# Swapping side chains on an antibody against Alba

The target, Alba from a Candidatus Bathyarchaeota archaeon: MGSQLDTIKVGKKEVWAYVTACITSFNSGCKELTIRARGDAISKAVDVVNSLERSFLKKIDIKDIKISSDELEDGDKKIWKSAIEIRIAIS

The starting antibody Fv: VH: QVQLQESGPGLVKPSETLSLTCTVSGGPIDRFYWSWIRQPPGKGLEWIGYILFGEIIQYNPSLKSRVTISVDTAKNQFSLNLNSVTAADTAVYYCARLPFGPPDYIKKNANKHVWGQGTPVTVSS VL: DIVMTQSPLSLPVTPGEPASMSCRSSQSPLLFKGFISLDWYLQKPGQSPQLLIYLASNRASGVSDRFSGSGSGTNFTLKISRVEAEDVGVYYCMQSSVLPHTFGPGTKVDIK

The predicted pose of the binder on its target:
């Protein structure tokens, strides 16, 4: 089994890398993916979904969008970061 | 510019593990798709798998039970391990940078295609 | 798997004259809207493959304008407008729309 992702965690890479990861997972037989991002990466996560919709031949359906706060550790203290989860599927 | 060089043993015994390393010079390995492709004697090319950004890995399903691709970003290398080899795994093995992605990215990076010289591997007693 | 076939498998050519070869796919190699994920490679004797054409019809950097790619659906063509001795080798088409990425069996071009 190669890398088949059910969740794409959006970080510092370019939008096209995450778009390509999504397409690769769908082409490997995955029907549904979760796109997750925190903080400054949230805008990029939306860009990934929109870019995928514009470029991918198969129709993308946005099933759910959830926002939340994640508690993270920064050294000895705890901080909160905004988070998004976008569930997408192909038809 | 960017150059790729395969290295590893040219002879591997049946049932053992084939291990190859591709050394990338002239550019960082944590970008692009990096692929392994093989060519059995007198036959065509077979895609083995790739690694994207040093993290995302995809394998040919026909080989995925036996194959591992890994990366060492500190040495700017990526590697292929193929377990339990047989004579059918005899081939020239190539590493390559073959850009893949949306069309705008492909057009921007079409000049970035590069292949290693290839390294022959024979599986024999 | 998308099965790629090529014809002819052997193509004797005369320098100065045109040559043409075809590639067929078992399904359309479409991944991105408006684009065909189909590439052509040349492997000269004793060398690694080199990219000639990407996205069915775009020439790679440094590739002679004697080469052109075309096609749609499941049928694709590579043409050489004037064959030169350095064009000898095996020409492979490859699709990258579906995993695994697959190559055709090749068209071997030789000077007759």
């Amino acid at each position: 089994m190669g890398s088949q992702l059910d969740t794409i965690k959006v970080g510092k890479k370019e939008v096209w890398a995450y778009v390509t990861a999504c397409i690769t997972s769908f082409n490997s037989g995955c029907k549904e993916l979760t796109i997750r991002a925190r903080g400054d990466a949230i805008s990029k996560a939306v860009d990934v979904v929109n870019s995928l919709e514009r470029s991918f031949l198969k129709k993308i359906d946005i099933k759910d969008i959830k926002i939340s706060s994640d508690e993270l550790e920064d050294g000895d203290k705890k901080i909160w970061k905004s988070a998004i989860e976008i569930r997408i599927a192909i038809s | 510019q960017v150059q790729l060089q395969e290295s590893g043993p040219g002879l591997v015994k049946p049932s053992e593990t084939l291990s190859l390393t591709c050394t990338v010079s002239g550019g960082p390995i944590d970008r692009f798709y990096w692929s392994w492709i093989r060519q059995p004697p007198g036959k065509g090319l077979e895609w083995i798998g790739y690694i994207l950004f040093g993290e995302i890995i995809q394998y040919n399903p026909s080989l995925k039970s036996r194959v591992t691709i890994s990366v060492d970003t500190a040495k700017n290398q990526f590697s292929l391990n193929l377990n339990s080899v047989t004579a059918a795994d005899t081939a020239v093995y190539y590493c390559a940078r073959l850009p893949f992605g949306p069309p705008d990215y492909i057009k921007k990076n079409a000049n970035k295609h590069v292949w290693g010289q290839g390294t022959p591997v024979t599986v024999s007693s | 798997d998308i099965v790629m076939t090529q014809s002819p498998l052997s193509l004797p050519v005369t320098p100065g004259e045109p040559a043409s070869m075809s590639c067929r796919s078992s399904q359309s190699p479409l991944l991105f809207k408006g684009f065909i994920s189909l590439d052509w490679y040349l492997q000269k004797p004793g060398q690694s493959p080199q990219l000639l054409i990407y996205l069915a019809s775009n020439r790679a950097s440094g590739v002679s304008d004697r080469f052109s790619g075309s096609g749609s659906g499941t049928n694709f063509t590579l043409k050489i407008s004037r064959v030169e001795a350095e064009d000898v080798g095996v020409y492979y088409c490859m699709q990258s729309s579906v995993l695994p990425h697959t190559f055709g069996p090749g068209t071997k071009v030789d000077i007759k």

The site on Alba, a DNA/RNA-binding protein, centres on a helix that includes W16, T20, I23 and N27, plus nearby K13 and the stretch from S55 to L57. Antibody residues are marked HC (heavy chain) or LC (light chain) and numbered sequentially along each chain.

All structures and binding outcomes here are computed, not measured. Each trial makes swaps in the parent, the best design so far, and is compared with it.

## Trial 1

Q: HC I57 has no steady contact, LC L30 grazes target L57, and the LC S97 backbone hydrogen-bonds to target N27. How should HC I57→E / LC L30→I / LC S97→L rank against the parent?

A: Far below it in predicted binding. The variant cannot be placed reliably on Alba, and no single swap can be blamed.

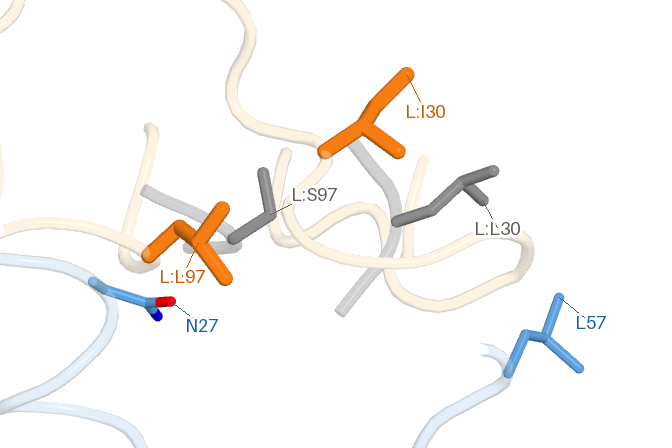
LC S97→L and LC L30→I near target N27 and L57, with old side chains gray, new ones orange and target residues blue. In every panel, a dashed line is a polar contact in that particular model; the discussion ignores those that don't recur across predictions.

## Trial 2

Q: HC F100 rests on target T20, and LC F32 on target I23 and S55. LC K33 hydrogen-bonds to the target backbone at E53 and S55 and lies against F56 and L57. What's the likely effect of HC F100→M / LC F32→E / LC K33→S?

A: Likely a large loss in binding, with no dependable pose. Losing two aromatic rings and a long side chain together probably strips away too much packing.

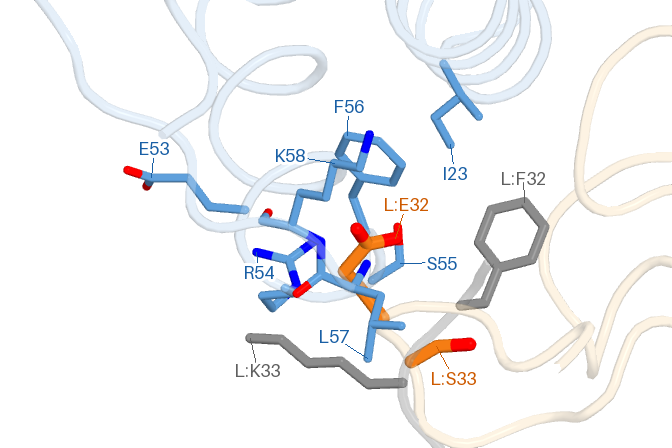
LC F32→E and LC K33→S laid onto the parent's pose, beside target I23 and E53 through K58.

## Trial 3

Q: HC Y50 touches and hydrogen-bonds to target T24. HC G101 brushes target T20, and HC P102 brushes target W16, V19 and T20. True or false: HC Y50→H / HC G101→T / HC P102→Q would outperform the parent.

A: False, the two are predicted to tie, so the parent stays. HC Q102 meets target W16, while HC H50 and T101 make no steady contact. The pose shifts: HC Y33, Q58 and Y105 lose contacts, while HC L52 reaches target A17 and HC E55 hydrogen-bonds to target Y18. Gains and losses may simply cancel.

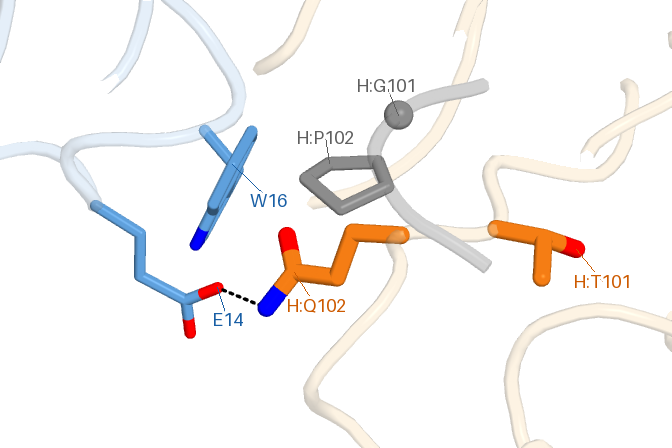
HC P102→Q and HC G101→T near target E14 and W16, with the old binder laid onto the new pose.

## Trial 4

Q: LC F32, in CDR-L1, lies against target I23 and S55. How does LC F32→I alter recognition of Alba?

A: Predicted recognition worsens, and the pose becomes uncertain. Isoleucine is still hydrophobic, which suggests that this spot prefers a broad, flat ring.

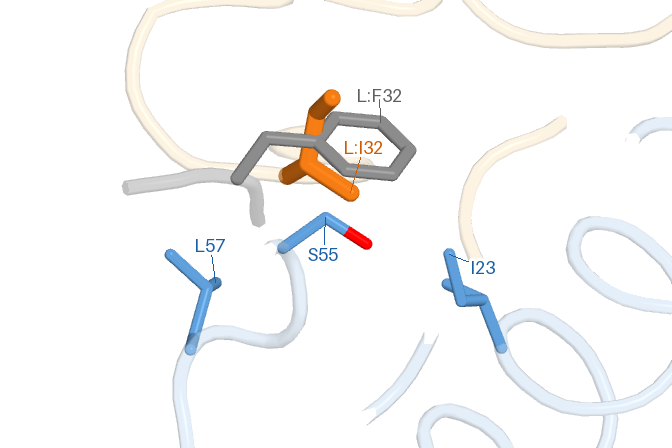
LC F32→I with target I23, S55 and L57.

## Trial 5

Q: LC L30 only skims target L57. Does LC L30→F impair binding?

A: Yes, modelled binding is impaired, and no clear pose emerges. So light a contact explains little, though a bulky ring might disturb the shape of CDR-L1.

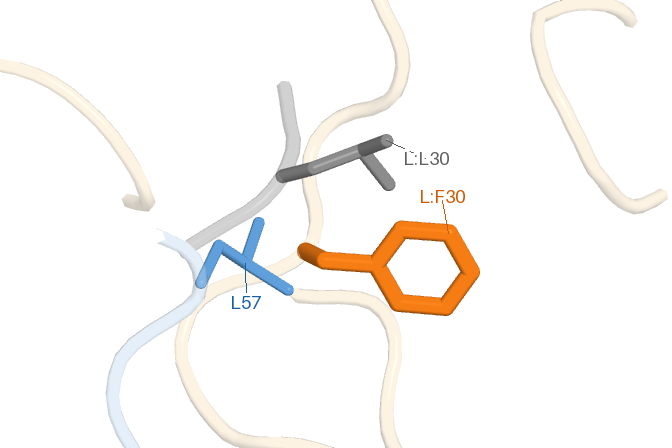
LC L30→F beside target L57.

## Trial 6

Q: LC S97, in CDR-L3, hydrogen-bonds to target N27 through its backbone. What's the verdict on LC S97→T: tighter, looser or the same?

A: Looser, by prediction, and without a trustworthy pose. Threonine keeps the hydroxyl, but its extra methyl may crowd the loop and displace that backbone.

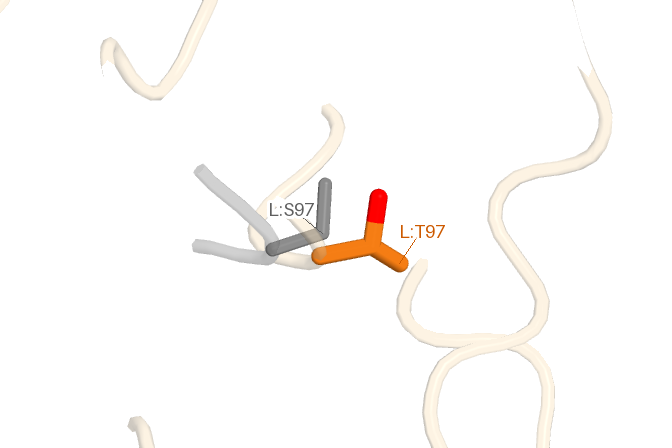
LC S97→T, with no target residue close enough to draw.

## Trial 7

Q: HC F53 touches target K13, W16 and A17, HC F100 touches target T20, and LC K33 runs along the target's E53 to L57 stretch. Where should HC F53→G / HC F100→E / LC K33→D rank?

A: Far below the parent in predicted binding, with no reliable placement. Acids replacing side chains that pack against the target could be costly, but the three effects cannot be separated.

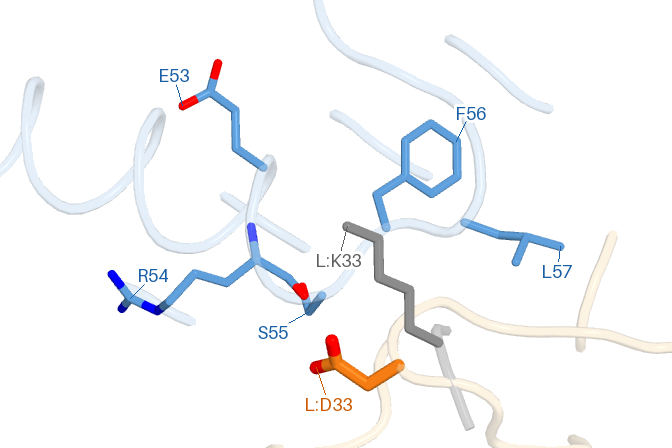
LC K33→D laid onto the parent's pose, beside target E53 through L57.

## Trial 8

Q: LC L31 nestles against target I23 and F56 and makes a backbone-to-backbone hydrogen bond with target L57. What's the likely effect of LC L31→I?

A: Likely a large loss in binding, and the model no longer settles on a pose. Isoleucine has the same atoms as leucine but branches nearer the backbone, which may spoil both the fit and the hydrogen bond.

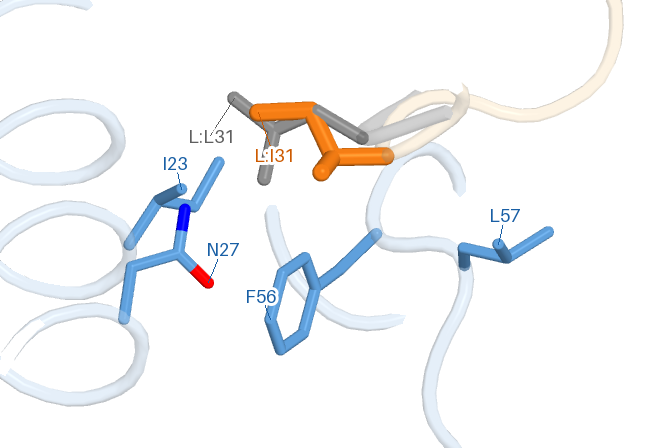
LC L31→I among target I23, N27, F56 and L57.

## Trial 9

Q: The LC S97 backbone bonds to target N27. True or false: LC S97→H would outperform the parent.

A: False, it is predicted to underperform badly, and its position on Alba is unresolved. Together with the threonine result, this suggests little room for anything bigger than serine.

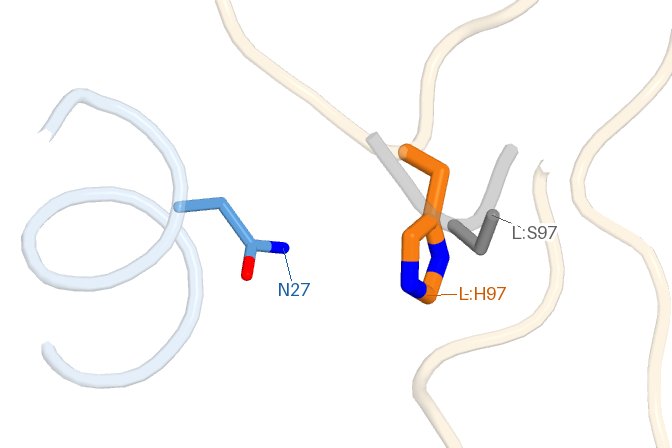
LC S97→H near target N27.

## Trial 10

Q: HC F53 contacts target K13, W16 and A17, HC Y59 has no steady partner, and LC F32 contacts target I23 and S55. How does HC F53→H / HC Y59→N / LC F32→Q alter recognition?

A: Computed recognition worsens, with no convincing pose. Losing the ring at LC 32 would fit trial 4, but either HC swap could contribute.

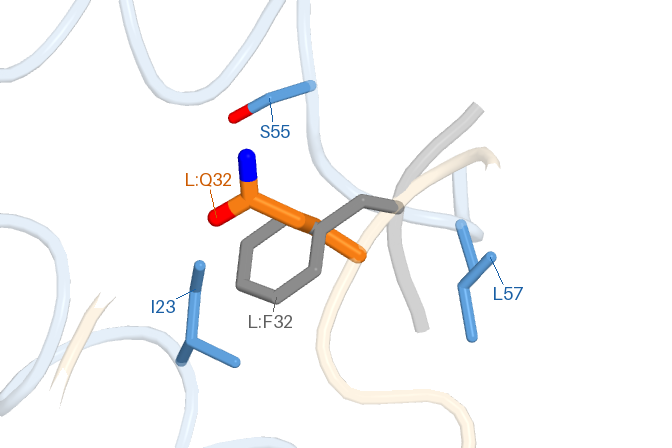
LC F32→Q with target I23, S55 and L57.

## Trial 11

Q: HC Y59, in CDR-H2, makes no lasting contact with Alba. Does HC Y59→M impair binding?

A: No, predicted binding is left intact, and the parent stays. Methionine makes no steady contact either, so this position probably adds little to the interface.

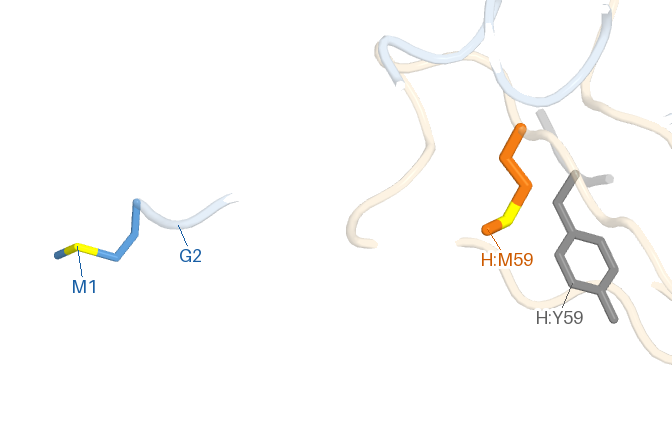
HC Y59→M with target M1 and G2.

## Trial 12

Q: HC Y33, in CDR-H1, sits against target T20. Is HC Y33→W tighter, looser or the same?

A: Much tighter in the prediction, and it becomes the parent. Tryptophan keeps target T20 and also reaches W16, although HC Q58 lets go of target T24. The larger ring probably covers more of the helix's nonpolar surface.

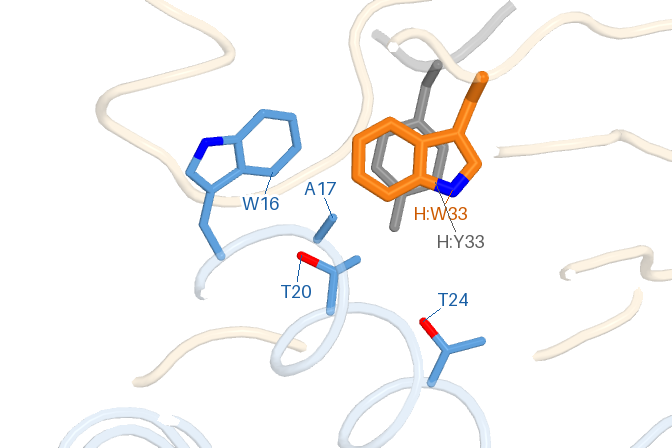
HC Y33→W facing target W16, A17, T20 and T24.

## Trial 13

Q: In this parent, HC F53 leans on target K13 and A17. How should HC F53→G rank?

A: Above the parent in predicted binding, so it is carried forward. Glycine only brushes target K13, but HC L52 now meets target A17, and HC I56 meets A17 and Y18. Removing the ring seems to let CDR-H2 settle onto the helix. This swap was also in trial 7, where its companions or the different parent may have masked a benefit.

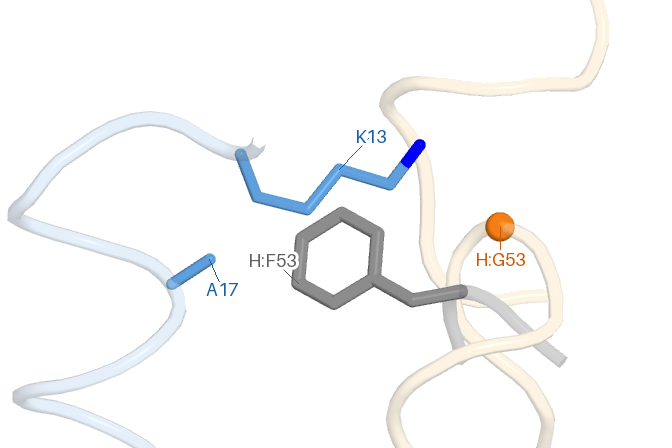
HC F53→G beside target K13 and A17.

## Trial 14

Q: HC W33 now covers target W16, A17 and T20. LC L30 touches target L57, and its backbone bonds to target N27. LC F32 contacts target V19, T20, I23 and S55. What's the likely effect of HC W33→Y / LC L30→V / LC F32→Y?

A: Likely a gain in binding, and all three swaps enter the parent. LC Y32 keeps the old ring's contacts and adds hydrogen bonds to target T20, including its backbone. LC V30 keeps the bond to target N27 but loses L57. HC Y33 retains only target W16, which HC L52 now touches too, and the backbone bond to target K13 passes from HC D30 to HC G53.

The new hydroxyl at LC 32 is a plausible contributor, but this trial does not isolate it.

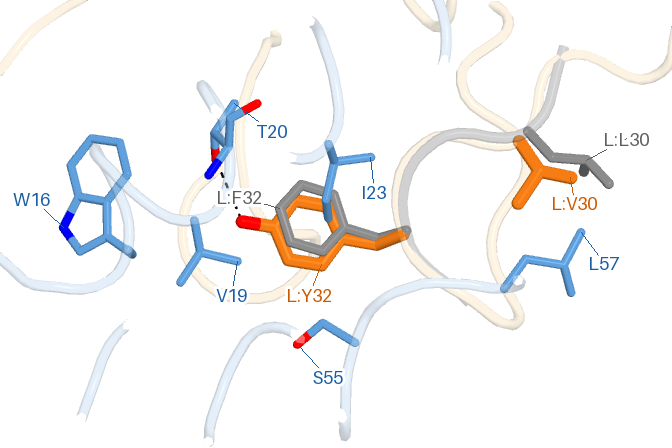
LC F32→Y and LC L30→V with target W16, V19, T20, I23, S55 and L57.

## Trial 15

Q: LC K33 pairs backbone to backbone with target S55 and lies along target L57. True or false: LC K33→T would outperform the parent.

A: False, it is expected to fall far short, and no firm pose is found. Short, branched threonine probably cannot replace lysine's long carbon chain against target L57, and may strain the backbone pairing.

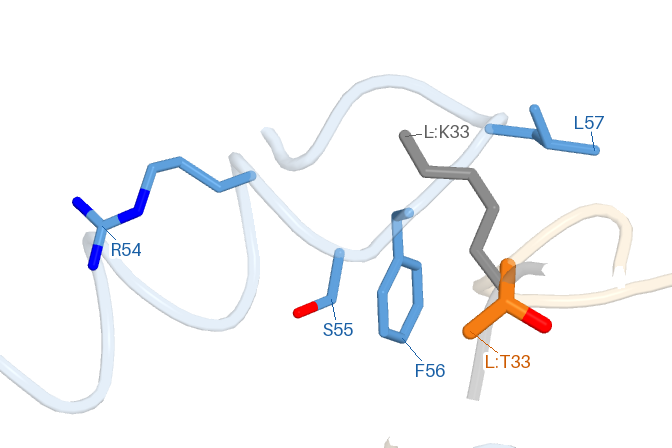
LC K33→T beside target R54 through L57.

## Trial 16

Q: HC Y105, in CDR-H3, rests against target W16. How does HC Y105→F alter recognition?

A: Predicted recognition is essentially unchanged, so tyrosine stays. Phenylalanine makes the same contact, suggesting that the hydroxyl is dispensable here.

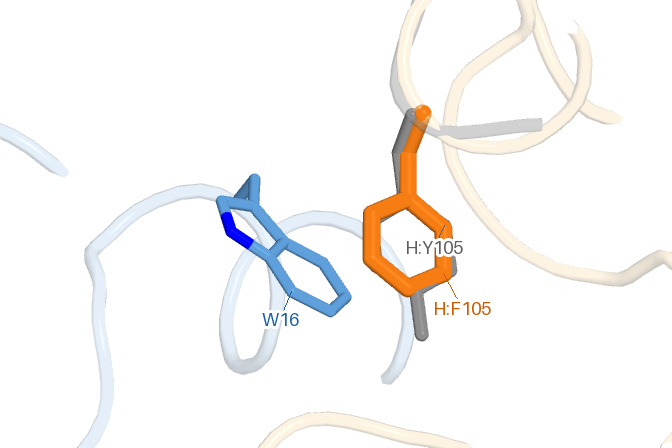
HC Y105→F against target W16.

## Trial 17

Q: HC Y33 also touches target W16. Does HC Y33→H impair binding?

A: No, modelled binding holds about level, and the parent is kept. Histidine still meets target W16, though HC L52 loses it, and the bond to target K13 returns from HC G53 to HC D30. In this parent, a smaller ring appears to be enough.

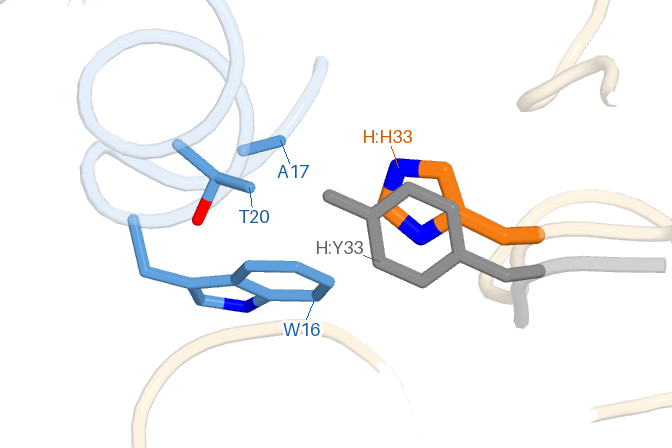
HC Y33→H near target W16, A17 and T20.

## Trial 18

Q: The LC V30 backbone bonds to target N27. LC Y32 contacts target V19, T20, I23 and S55 and hydrogen-bonds to T20, while LC K33 holds target S55 and L57. What's the verdict on LC V30→L / LC Y32→F / LC K33→D?

A: Much looser, the model predicts, with no credible pose. Earlier parents carried LC L30 and F32, so suspicion falls on the aspartate. That fits trial 15, though the swaps are not separated here.

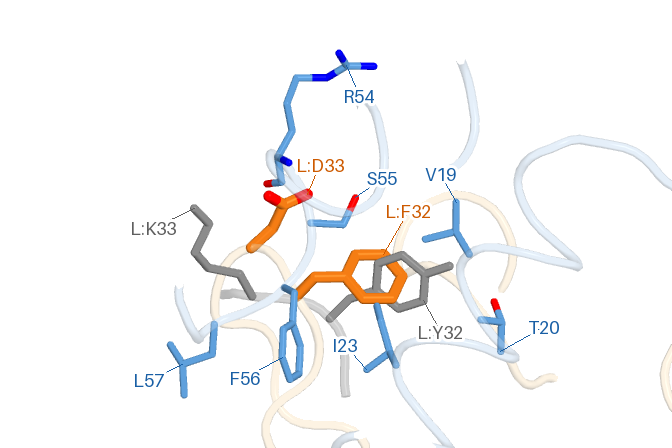
LC Y32→F and LC K33→D laid onto the parent's pose, with target V19, T20, I23 and R54 through L57.

## The best design

The best design comes from trial 14: VH: QVQLQESGPGLVKPSETLSLTCTVSGGPIDRFYWSWIRQPPGKGLEWIGYILGGEIIQYNPSLKSRVTISVDTAKNQFSLNLNSVTAADTAVYYCARLPFGPPDYIKKNANKHVWGQGTPVTVSS VL: DIVMTQSPLSLPVTPGEPASMSCRSSQSPVLYKGFISLDWYLQKPGQSPQLLIYLASNRASGVSDRFSGSGSGTNFTLKISRVEAEDVGVYYCMQSSVLPHTFGPGTKVDIK

It differs from the start by HC F53→G / LC L30→V / LC F32→Y, with HC 33 back at tyrosine. Its predicted binding is far better than the start's, and its modelled interface is confident.

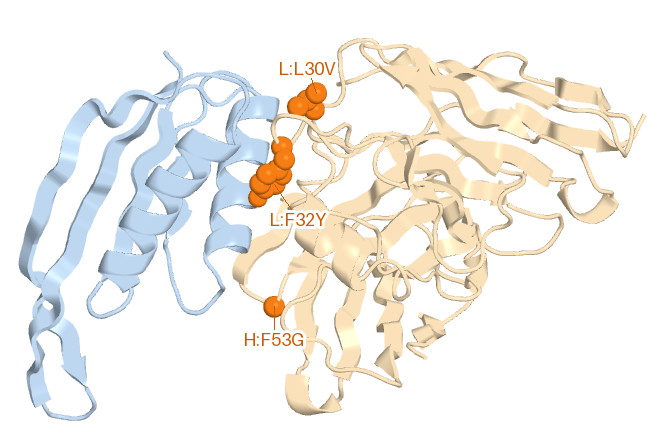
The final complex, with the target pale blue, the binder pale orange and side chains that differ from the start as orange spheres.

## What Alba wants from a binder

The predictions favor a closely fitted CDR-L1: leucine at LC 31 against target I23, an aromatic ring at LC 32, and lysine at LC 33 along target S55 and L57. The best design has tyrosine at LC 32, hydrogen-bonded to target T20. Valine at LC 30 and a small serine at LC 97 both offer their backbones to target N27.

The heavy chain looks more forgiving. Target W16 is met by HC Y33, L52, P102 and Y105, with histidine tolerated at HC 33 and phenylalanine at HC 105. Tryptophan at HC 33 helps the starting design, but the best one does without it. Glycine is favored at HC 53, apparently letting HC L52 and I56 reach target A17. HC F100 covers target T20, though it is never swapped alone.

The predictions argue against bulk at LC 30 or 97, isoleucine at LC 31, dropping the ring at LC 32, and shortening LC 33. Even a conservative swap can be costly beside a backbone hydrogen bond.